Refining a nanobody against an MmcQ/YjbR family protein

The target is an MmcQ/YjbR family DNA-binding protein from Coriobacteriia. The site in question spans several strands and their neighboring loops, mixing aromatic side chains with polar and charged ones.

The target's sequence is: MTDAELYRVALDSALELPGSVAGCFSDGWEDVRVCGKWFALLTDHGGQLVNLKAEPDDVLELTHAYPSITPGYHMNKRHWVSLRAGEDLDEALVRRLVTDSYLLVVSKLPKRLRPVDPDSFPRG

The starting binder is this 116-residue nanobody: EVQLVESGGGLVQPGRSLTLSCAASGFTSSYLAVGWYRQAPGKQRELVAAILAGDISYADSVKGRFTISRDNAKNSIYLQMNSLRPEDTALYYCAAVDDDDGRLYWGQGTQVTVSS

A model of the two together, with the target as the first chain:
């Protein structure tokens, strides 16, 4: 995947999810939230960088399996991964990781606030 | 519960300096992002400075005059404001995103007035 493909696929995937809202906390960054909580952070500062939430075991597995995935850059390294452009990434993987991040956040919301059921929502 | 309390605002003459402080409490871990915003009378709240994932950014109107910093050991966020101008007059808000829950929190604001 190129930088532009990574950024576009990640952002489009995040914004397609029910209840997602885009924002801009800092210039040069885009954030996507569900119920006020960040699940995707995207920047073009010094190249494309996509940050997503993941369970600690998934963080270890992903960073071990994919050179283009590292523990969260300047973030909680137990719960975030950073994606950069690379040939080891494809659209299907990026869309799945975005959805997994979203569902992880949704699963921690009070049930009455959840836009979807995280246990039955398609993960692609 | 996360709480943000700003201090250091006041009335100053043009060309002078102020340091704003923001005391943060209730974080279960470190904060993912921190920032300063301001709102002048009759205007919308605007970004002044932010630190997000190690990147520092400034509004064009304050570049070279303002410096954001943080001290994680003290859970404090600072804005050093030099060469103040009347157009910097505003209510200044501290903002932070908790690393654990990802939620954006706001302080109550501290007034900065730059007048002769």
């Amino acid at each position: 995947m190129t930088d532009a493909e990574l950024y576009r696929v990640a952002l489009d995937s995040a914004l397609e999810l029910p209840g997602s809202v885009a924002g801009c906390f800092s210039d040069g960054w885009e954030d996507v939230r569900v119920c006020g909580k960040w699940f995707a952070l995207l920047t073009d500062h010094g190249g494309q960088l996509v940050n997503l939430k993941a369970e600690p075991d998934d963080v270890l597995e992903l960073t071990h399996a994919y050179p283009s995935i590292t523990p969260g850059y300047h973030m909680n390294k137990r719960h975030w991964v950073s994606l950069r452009a690379g040939e080891d990434l494809d659209e299907a993987l990026v869309r799945r990781l975005v959805t997994d991040s979203y569902l992880l956040v949704v699963s921690k919301l009070p049930k009455r606030l959840r836009p979807v059921d995280p246990d039955s929502f398609p993960r692609g | 519960e996360v709480q943000l309390v700003e201090s250091g605002g006041g009335l100053v003459q043009p060309g002078r300096s102020l340091t704003l402080s923001c005391a943060a409490s209730g974080f279960t871990s470190s904060y993912l992002a921190v920032g300063w915003y301001r709102q002048a009378p009759g205007k919308q709240r605007e970004l002044v400075a932010a630190i997000l994932a190690g990147d520092i950014s400034y509004a064009d109107s304050v570049k070279g005059r303002f410096t954001i910093s943080r001290d994680n050991a003290k859970n404090s966020i600072y804005l050093q404001m030099n060469s103040l101008r009347p157009e910097d007059t505003a209510l200044y808000y501290c903002a932070a995103v908790d690393d654990d829950d990802g939620r954006l929190y706001w302080g109550q604001g501290t007034q900065v007035t730059v007048s002769s």

Every structure and binding verdict here comes from computation rather than measurement. Numbering runs sequentially along each chain, not by an antibody scheme. Swapped residues always belong to the binder, and the partners they touch belong to the target.

At the start, the binder's CDR1 and CDR2 loops cover target Phe25, Trp29, Trp38 and Leu41, while CDR3 hydrogen-bonds to target Trp38, Lys53 and Asn76. Each round modifies the parent, meaning the best design so far.

We begin with Leu32→Asp/Ser57→Val/Arg103→His. Leu32 rests against target Trp38, Leu41 and Met75, Ser57 hydrogen-bonds to Ser26, and Arg103 sits near the similarly charged Lys37. Would this variant be preferred over the parent? No, the parent is predicted to bind far better, and it stays. The variant cannot be placed reliably, perhaps because it puts a charge in a greasy patch and removes a hydrogen-bonding group.

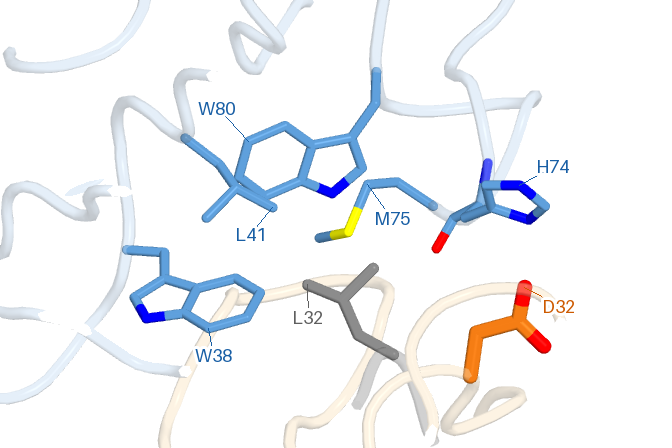
Leu32→Asp near target Trp38, Leu41 and Met75, with the old side chain gray, the new one orange and target residues blue. The close-ups each come from a single predicted structure, whose polar contacts are dashed; a bond that most other predictions lack is treated as absent in the text.

Next comes Leu52→Ile/Gly102→Ala. In CDR2, Leu52 touches target Ser26, Trp29 and Trp38, while in CDR3, Gly102 pairs its backbone with that of Trp38. Are these swaps likely to hurt the interaction? No, they are predicted to help, and both carry forward. Ile52 keeps the tryptophans and trades Ser26 for Phe25 and Leu41, while Ala102 keeps the backbone bond and now leans on Trp38. Better nonpolar fit at either position could explain the gain.

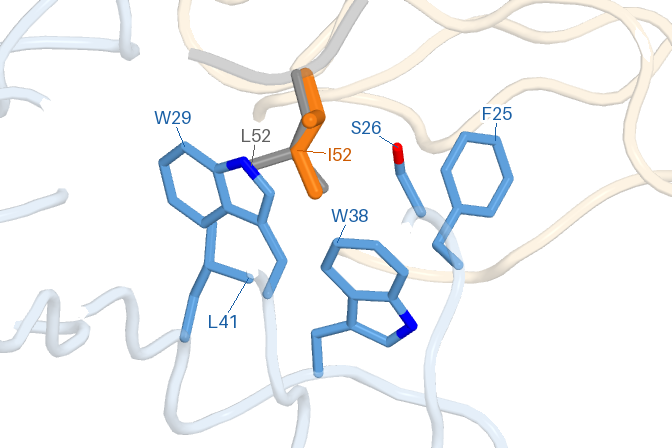
Leu52→Ile among target Phe25, Trp29, Trp38 and Leu41.

Consider Ala53→Met/Asp55→Glu/Asp99→Ser. In the current parent, CDR2's Ala53 touches target Trp29, and Asp55 hydrogen-bonds to Trp29 and His45. CDR3's Asp99 lies against Met75 and bonds to Asn76 and Trp80. Is the variant predicted to bind more strongly? Yes, and it becomes the parent. Met53 stretches across Trp29, Leu41, Gln48, Asn51 and Met75, Glu55 holds His45, and Ser99 keeps only the bond from its backbone to Trp80. Flexible methionine plausibly fills space that alanine leaves empty, though the three swaps share the credit.

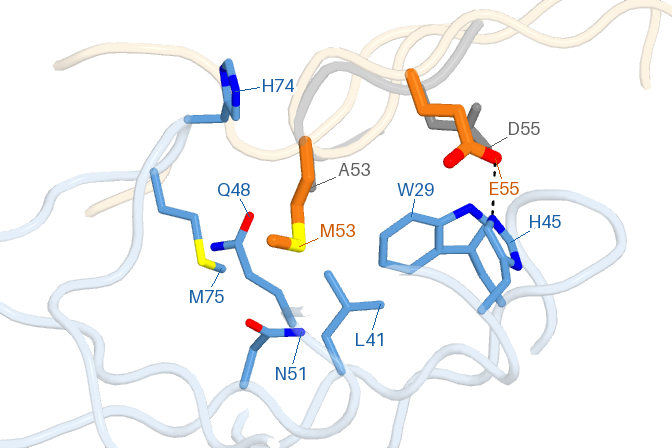
Ala53→Met/Asp55→Glu with target Trp29, Leu41, His45 and Met75.

Now take Ala50→Ser/Val97→Trp/Ala102→Trp. Ala50 in CDR2 meets target Phe25, and both CDR3 residues lie against Trp38. Would you regret ordering this variant? Probably, since predicted binding gets much worse, and the parent stays. No dependable complex emerges, and two added indole rings may simply be too bulky beside Trp38.

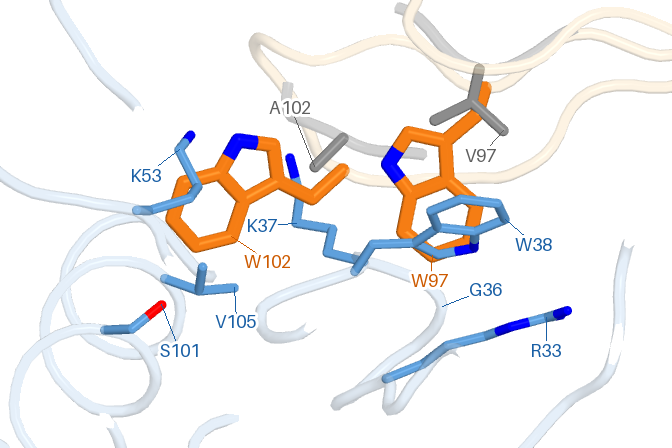
Val97→Trp/Ala102→Trp laid onto the parent's pose, near target Arg33, Lys37, Trp38 and Lys53.

Asp101→Pro/Arg103→Gly changes two CDR3 neighbors of target Lys37. Asp101 bonds to it through the backbone, and Arg103 lies alongside it. What verdict describes the predicted effect on binding? Decline. The drop is steep, with no trustworthy binding geometry, and neither swap is kept. Proline lacks a backbone amide hydrogen and glycine adds flexibility, so either could upset the loop.

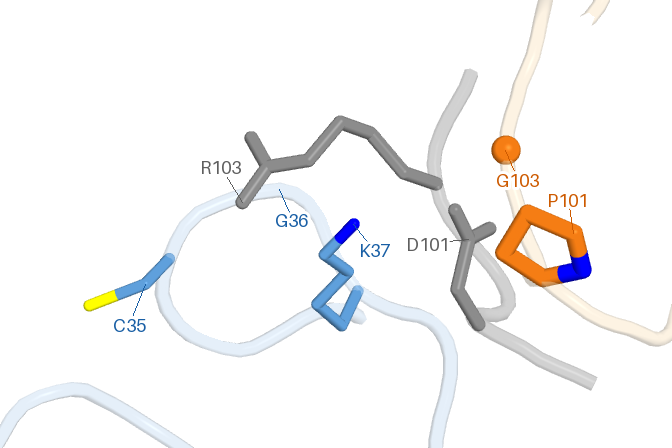
Asp101→Pro/Arg103→Gly beside target Cys35, Gly36 and Lys37.

In Ile52→Tyr/Leu104→Trp, the isoleucine starts out against target Trp29, Trp38 and Leu41, and the CDR3 leucine against Phe25. Is this bad news for binding? Yes, the prediction is far poorer, so the parent stands. The variant's placement is uncertain, but large rings probably crowd places that aliphatic side chains already fill.

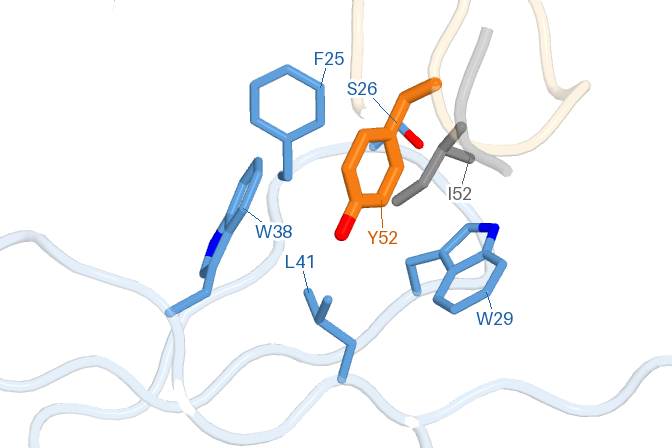
Ile52→Tyr among target Phe25, Trp29, Trp38 and Leu41.

Turn to Tyr31→Ser/Asp100→Leu. Tyr31 in CDR1 only grazes target His74, and Asp100 in CDR3 bonds through its backbone to Lys53. Would this variant engage the target better than the parent? No, neither is predicted to bind better, and the parent is kept. Ser31 remains peripheral, while Leu100 retains the bond and adds contact with His79. Elsewhere, binder Ile52 exchanges Trp38 and Leu41 for Phe25. A glancing contact and a backbone bond may depend little on side-chain identity.

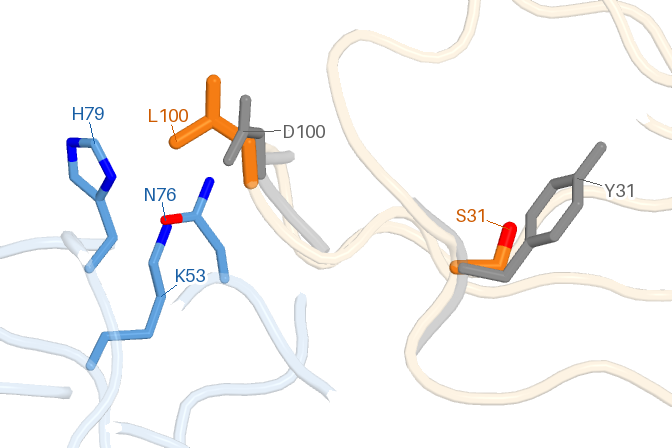
Tyr31→Ser/Asp100→Leu with target Lys53, Asn76 and His79.

With Ala102→Met/Arg103→Asp, the alanine on target Trp38 grows, and the positive residue beside Lys37 turns negative. Is that likely to hurt the interaction? Yes, it is predicted to hurt a great deal, and both swaps are dropped. Yet Asp103 forms a salt bridge with Lys37, and Met102 reaches Lys37, Trp38 and Trp80. Binder Ile52 loses Trp38 and Met53 loses Gln48, but the contacts do not readily explain so large a fall.

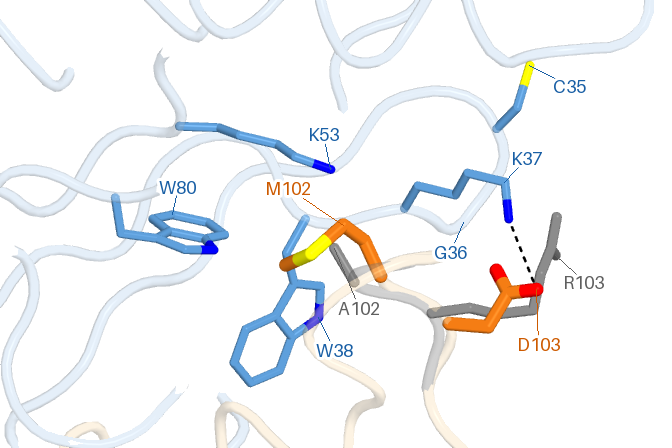
Ala102→Met/Arg103→Asp near target Lys37, Trp38 and Trp80.

The next round makes Met53→His/Ser99→Met/Asp101→Glu. Met53 spans the patch around target Trp29, Leu41 and Met75, while the backbones of Ser99 and Asp101 bond to Trp80 and Lys37, respectively. Is stronger binding predicted? No, it appears much weaker, and the parent remains. With no credible arrangement to inspect, one guess is that a rigid, polar histidine cannot follow methionine's path.

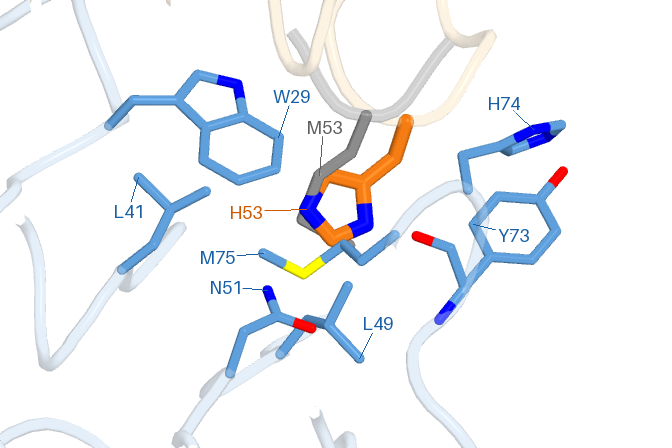
Met53→His among target Trp29, Leu41, Asn51 and Met75.

Ala95→Phe/Ala102→Phe replaces CDR3 alanines that touch target Phe25 and Trp38, respectively. Would this be an order to regret? Probably, as computed binding falls sharply, and the swaps are discarded. The variant finds no convincing position. Aromatic rings can stack when they have room, but these gaps may fit little more than a methyl group.

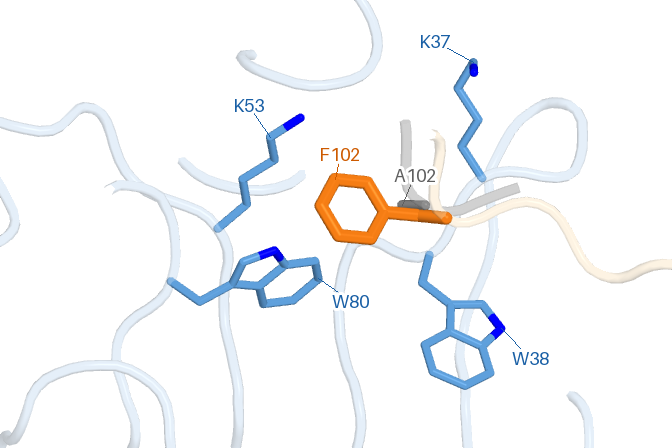
Ala102→Phe beside target Lys37, Trp38, Lys53 and Trp80.

Try Met53→Leu/Arg103→Pro, where Met53 contacts target Trp29, Leu41, Gln48, Asn51 and Met75, and Arg103 flanks Lys37. What is the predicted consequence? Decline. It is a large one, so the parent is unchanged. Leu53 keeps the hydrophobic partners but misses Gln48 and Asn51, and Pro103 merely brushes Gly36 and Lys37. Shorter reach at either position may be responsible.

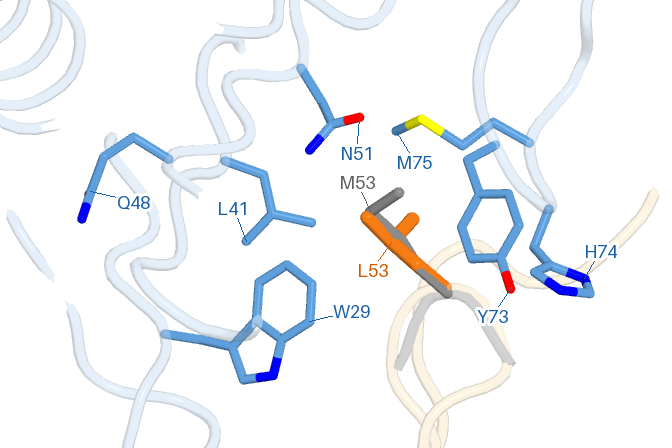
Met53→Leu with target Trp29, Leu41, Gln48, Asn51 and Met75.

Ile52→Ala/Ala95→Gly trims one side chain lying on target Trp29, Trp38 and Leu41, and another lying on Phe25. Is that bad news for the binder? Yes, modelled binding is far weaker, and the parent holds. No reliable structure results, but removing these carbons would likely leave hollows against the target's aromatic rings.

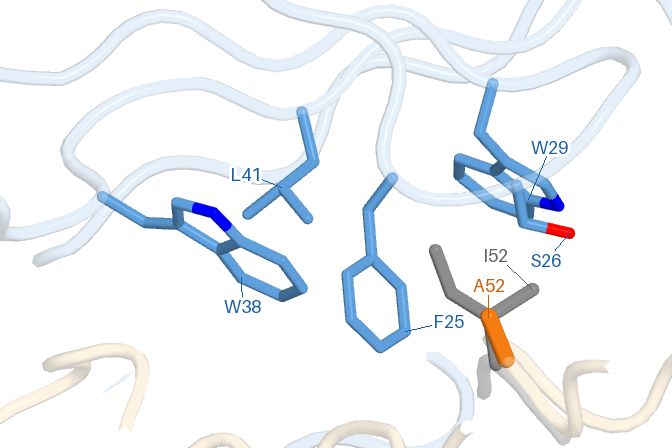
Ile52→Ala among target Phe25, Trp29, Trp38 and Leu41.

Next is Gly35→Tyr/Ile52→Met. Gly35 in CDR1 just reaches target Phe25, and Ile52 sits against Trp29, Trp38 and Leu41. Would this variant be favored over the parent? No, the parent is expected to bind much better and is retained. The variant's docking is unresolved. Tyrosine may crowd Phe25, or methionine may lack the compact branched shape that seems to suit position 52.

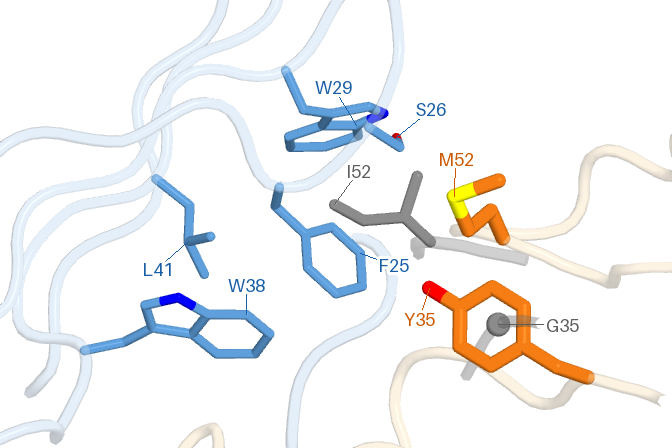
Gly35→Tyr/Ile52→Met near target Phe25, Trp29 and Trp38.

Val34→Tyr/Glu55→Asp/Val97→Ile involves all three loops. Val34 skims target Phe25, Glu55 hydrogen-bonds to His45, and Val97 leans on Trp38. Are these swaps likely to harm binding? Yes, the predicted harm is severe, and none is adopted. There is no firm model of the complex. Since earlier parents accommodate Asp55, the enlarged valine positions are the likelier causes.

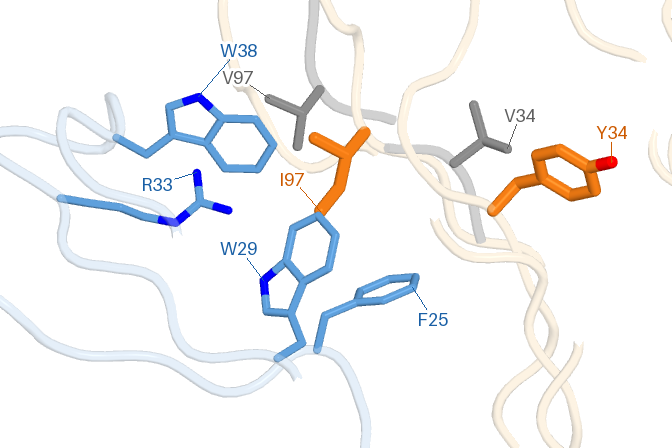
Val34→Tyr/Val97→Ile with target Phe25, Trp29, Arg33 and Trp38.

In Gly35→Pro/Val97→Gln, the glycine lies at the fringe of target Phe25 and the valine meets Trp38. Is this variant predicted to bind more tightly? No, it appears to bind far more weakly, leaving the parent in place. Its orientation is unclear. Proline could distort the binder's strand, and glutamine brings a polar amide to a nonpolar contact.

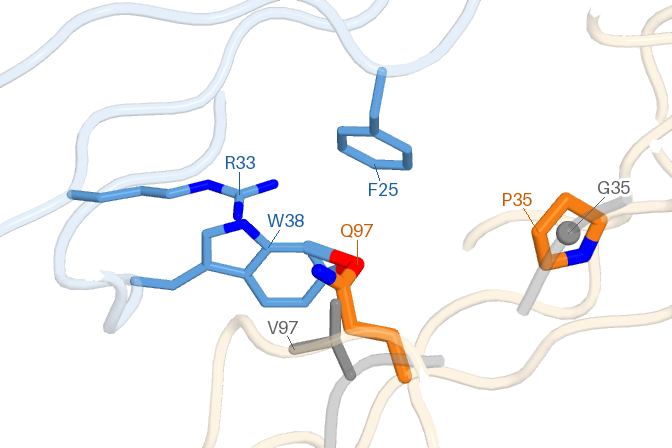
Gly35→Pro/Val97→Gln beside target Phe25, Arg33 and Trp38.

Now consider Val97→Ile/Ser99→Met, with Val97 against target Trp38 and Ser99's backbone bonded to Trp80. Would you be sorry to have ordered it? Probably, because predicted binding is much worse, and the parent continues. The complex cannot be modelled with any assurance. Both swaps add bulk, which suggests that this stretch of CDR3 has little spare room.

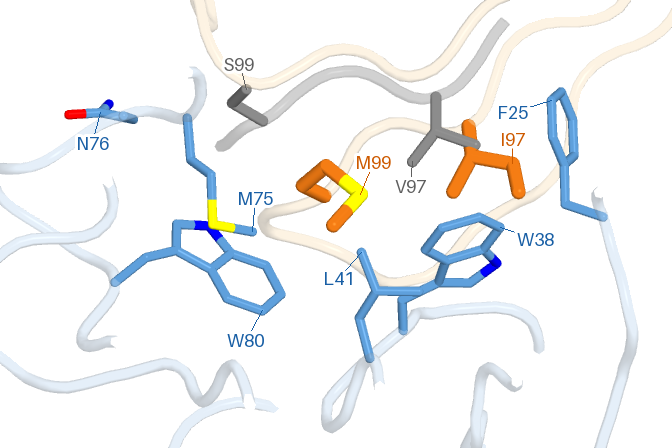
Val97→Ile/Ser99→Met laid onto the parent's pose, near target Trp38, Met75, Asn76 and Trp80.

Met53→Ala/Ser99→Glu/Ala102→Leu alters the methionine between target Trp29 and Met75, the serine bonded to Trp80 and the alanine on Trp38. Which word sums up the computed effect? Decline. The loss is large, so nothing carries forward. Ala53 reaches only Trp29, Glu99 bonds to the Asn76 backbone, and Leu102 spreads onto target Lys37 and Lys53, while binder Asp100 loses its bond to Lys53. The new CDR3 contacts apparently cannot offset what is given up.

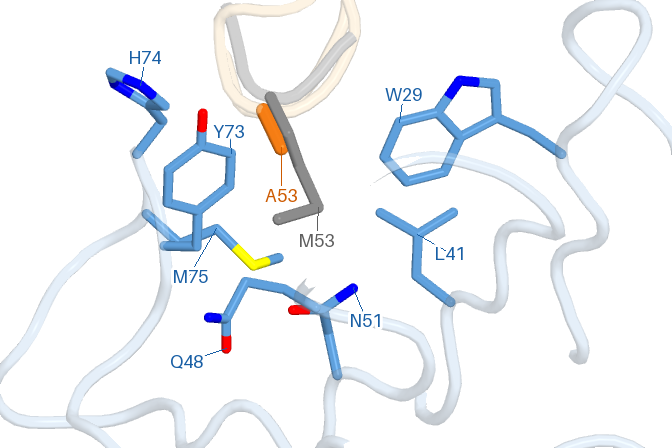
Met53→Ala among target Trp29, Leu41, Asn51 and Met75.

Val97→Ile/Ser99→Arg returns to the valine on target Trp38 and the serine bonded to Trp80. Is this pairing bad news? Yes, predicted binding drops a long way, and the parent stays. Ile97 adds Phe25 and Trp29, and Arg99 bonds to the His74 backbone in place of Trp80. Meanwhile, binder Leu32, Ala33 and Ala50 lose touch with Trp80, Trp38 and Phe25, respectively. The larger residues may be nudging their neighbors off the target.

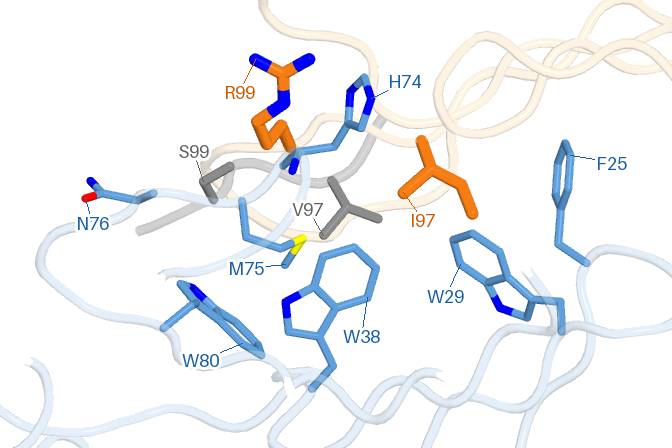
Val97→Ile/Ser99→Arg with target Phe25, Trp38, His74 and Trp80.

Take Ser30→Asp/Ser57→Asn. Ser30 in CDR1 lightly contacts target Met75 and Asn76, and Ser57 in CDR2 hydrogen-bonds to Ser26. Would this variant be preferred over the parent? Yes, it is predicted to bind better, and both swaps are kept. The new residues have the same partners as the old, so their own contacts do not explain the gain. A small shift in CDR2 might, since Ile52 gains Phe25, Met53 trades Gln48 for Tyr73, and Glu55 adds a hydrogen bond to Trp29.

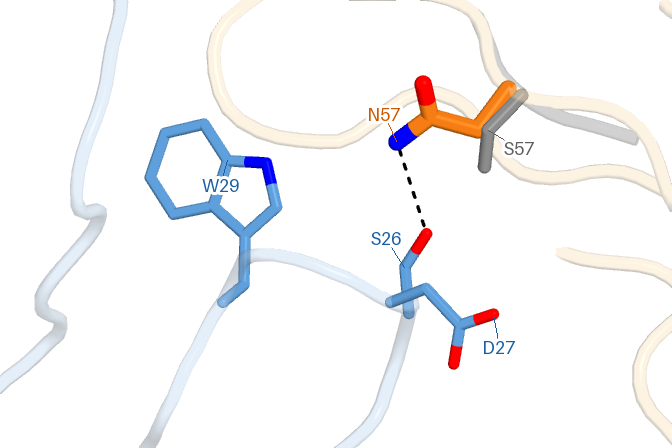
Ser57→Asn beside target Ser26, Asp27 and Trp29.

The best design overall carries Ser30→Asp/Leu52→Ile/Ala53→Met/Asp55→Glu/Ser57→Asn/Asp99→Ser/Gly102→Ala. Its interface is confidently modelled, and it is predicted to bind far better than the starting nanobody.

Its sequence is: EVQLVESGGGLVQPGRSLTLSCAASGFTSDYLAVGWYRQAPGKQRELVAAIIMGEINYADSVKGRFTISRDNAKNSIYLQMNSLRPEDTALYYCAAVDSDDARLYWGQGTQVTVSS

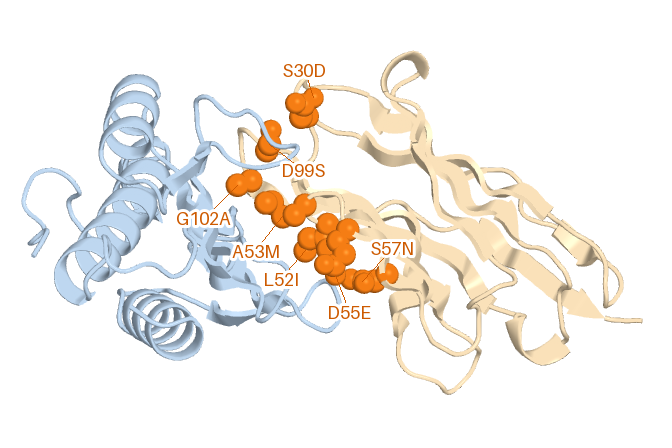
The whole final complex, with the target pale blue, the binder pale orange and side chains that differ from the start as orange spheres.

So what does this target want from a binder? Every round combines swaps, so preferences at single positions are inferences. The predictions favor a closely fitted hydrophobic cover over target Trp29, Trp38, Leu41 and Met75, supplied by binder Leu32, a branched Ile52 and a long, flexible Met53. Around target Phe25 and Trp38, they favor small alanines at binder positions 33, 50, 95 and 102, together with Tyr37, Val97 and Leu104. At the rim they favor hydrogen-bonding side chains, with Glu55 facing target Trp29 and His45, and Asn57 facing Ser26.

Binder residues 99 to 102 hold on largely through their backbone, and the predictions favor keeping 99 and 102 small. They also favor retaining Arg103, which bonds to the backbone of target Cys35 in the final design, despite the nearby positive charge of Lys37. The changes to avoid are extra bulk at binder positions 35, 95, 97, 99 and 102, a charge at 32, prolines in these loops, and trimming Ile52 or Met53.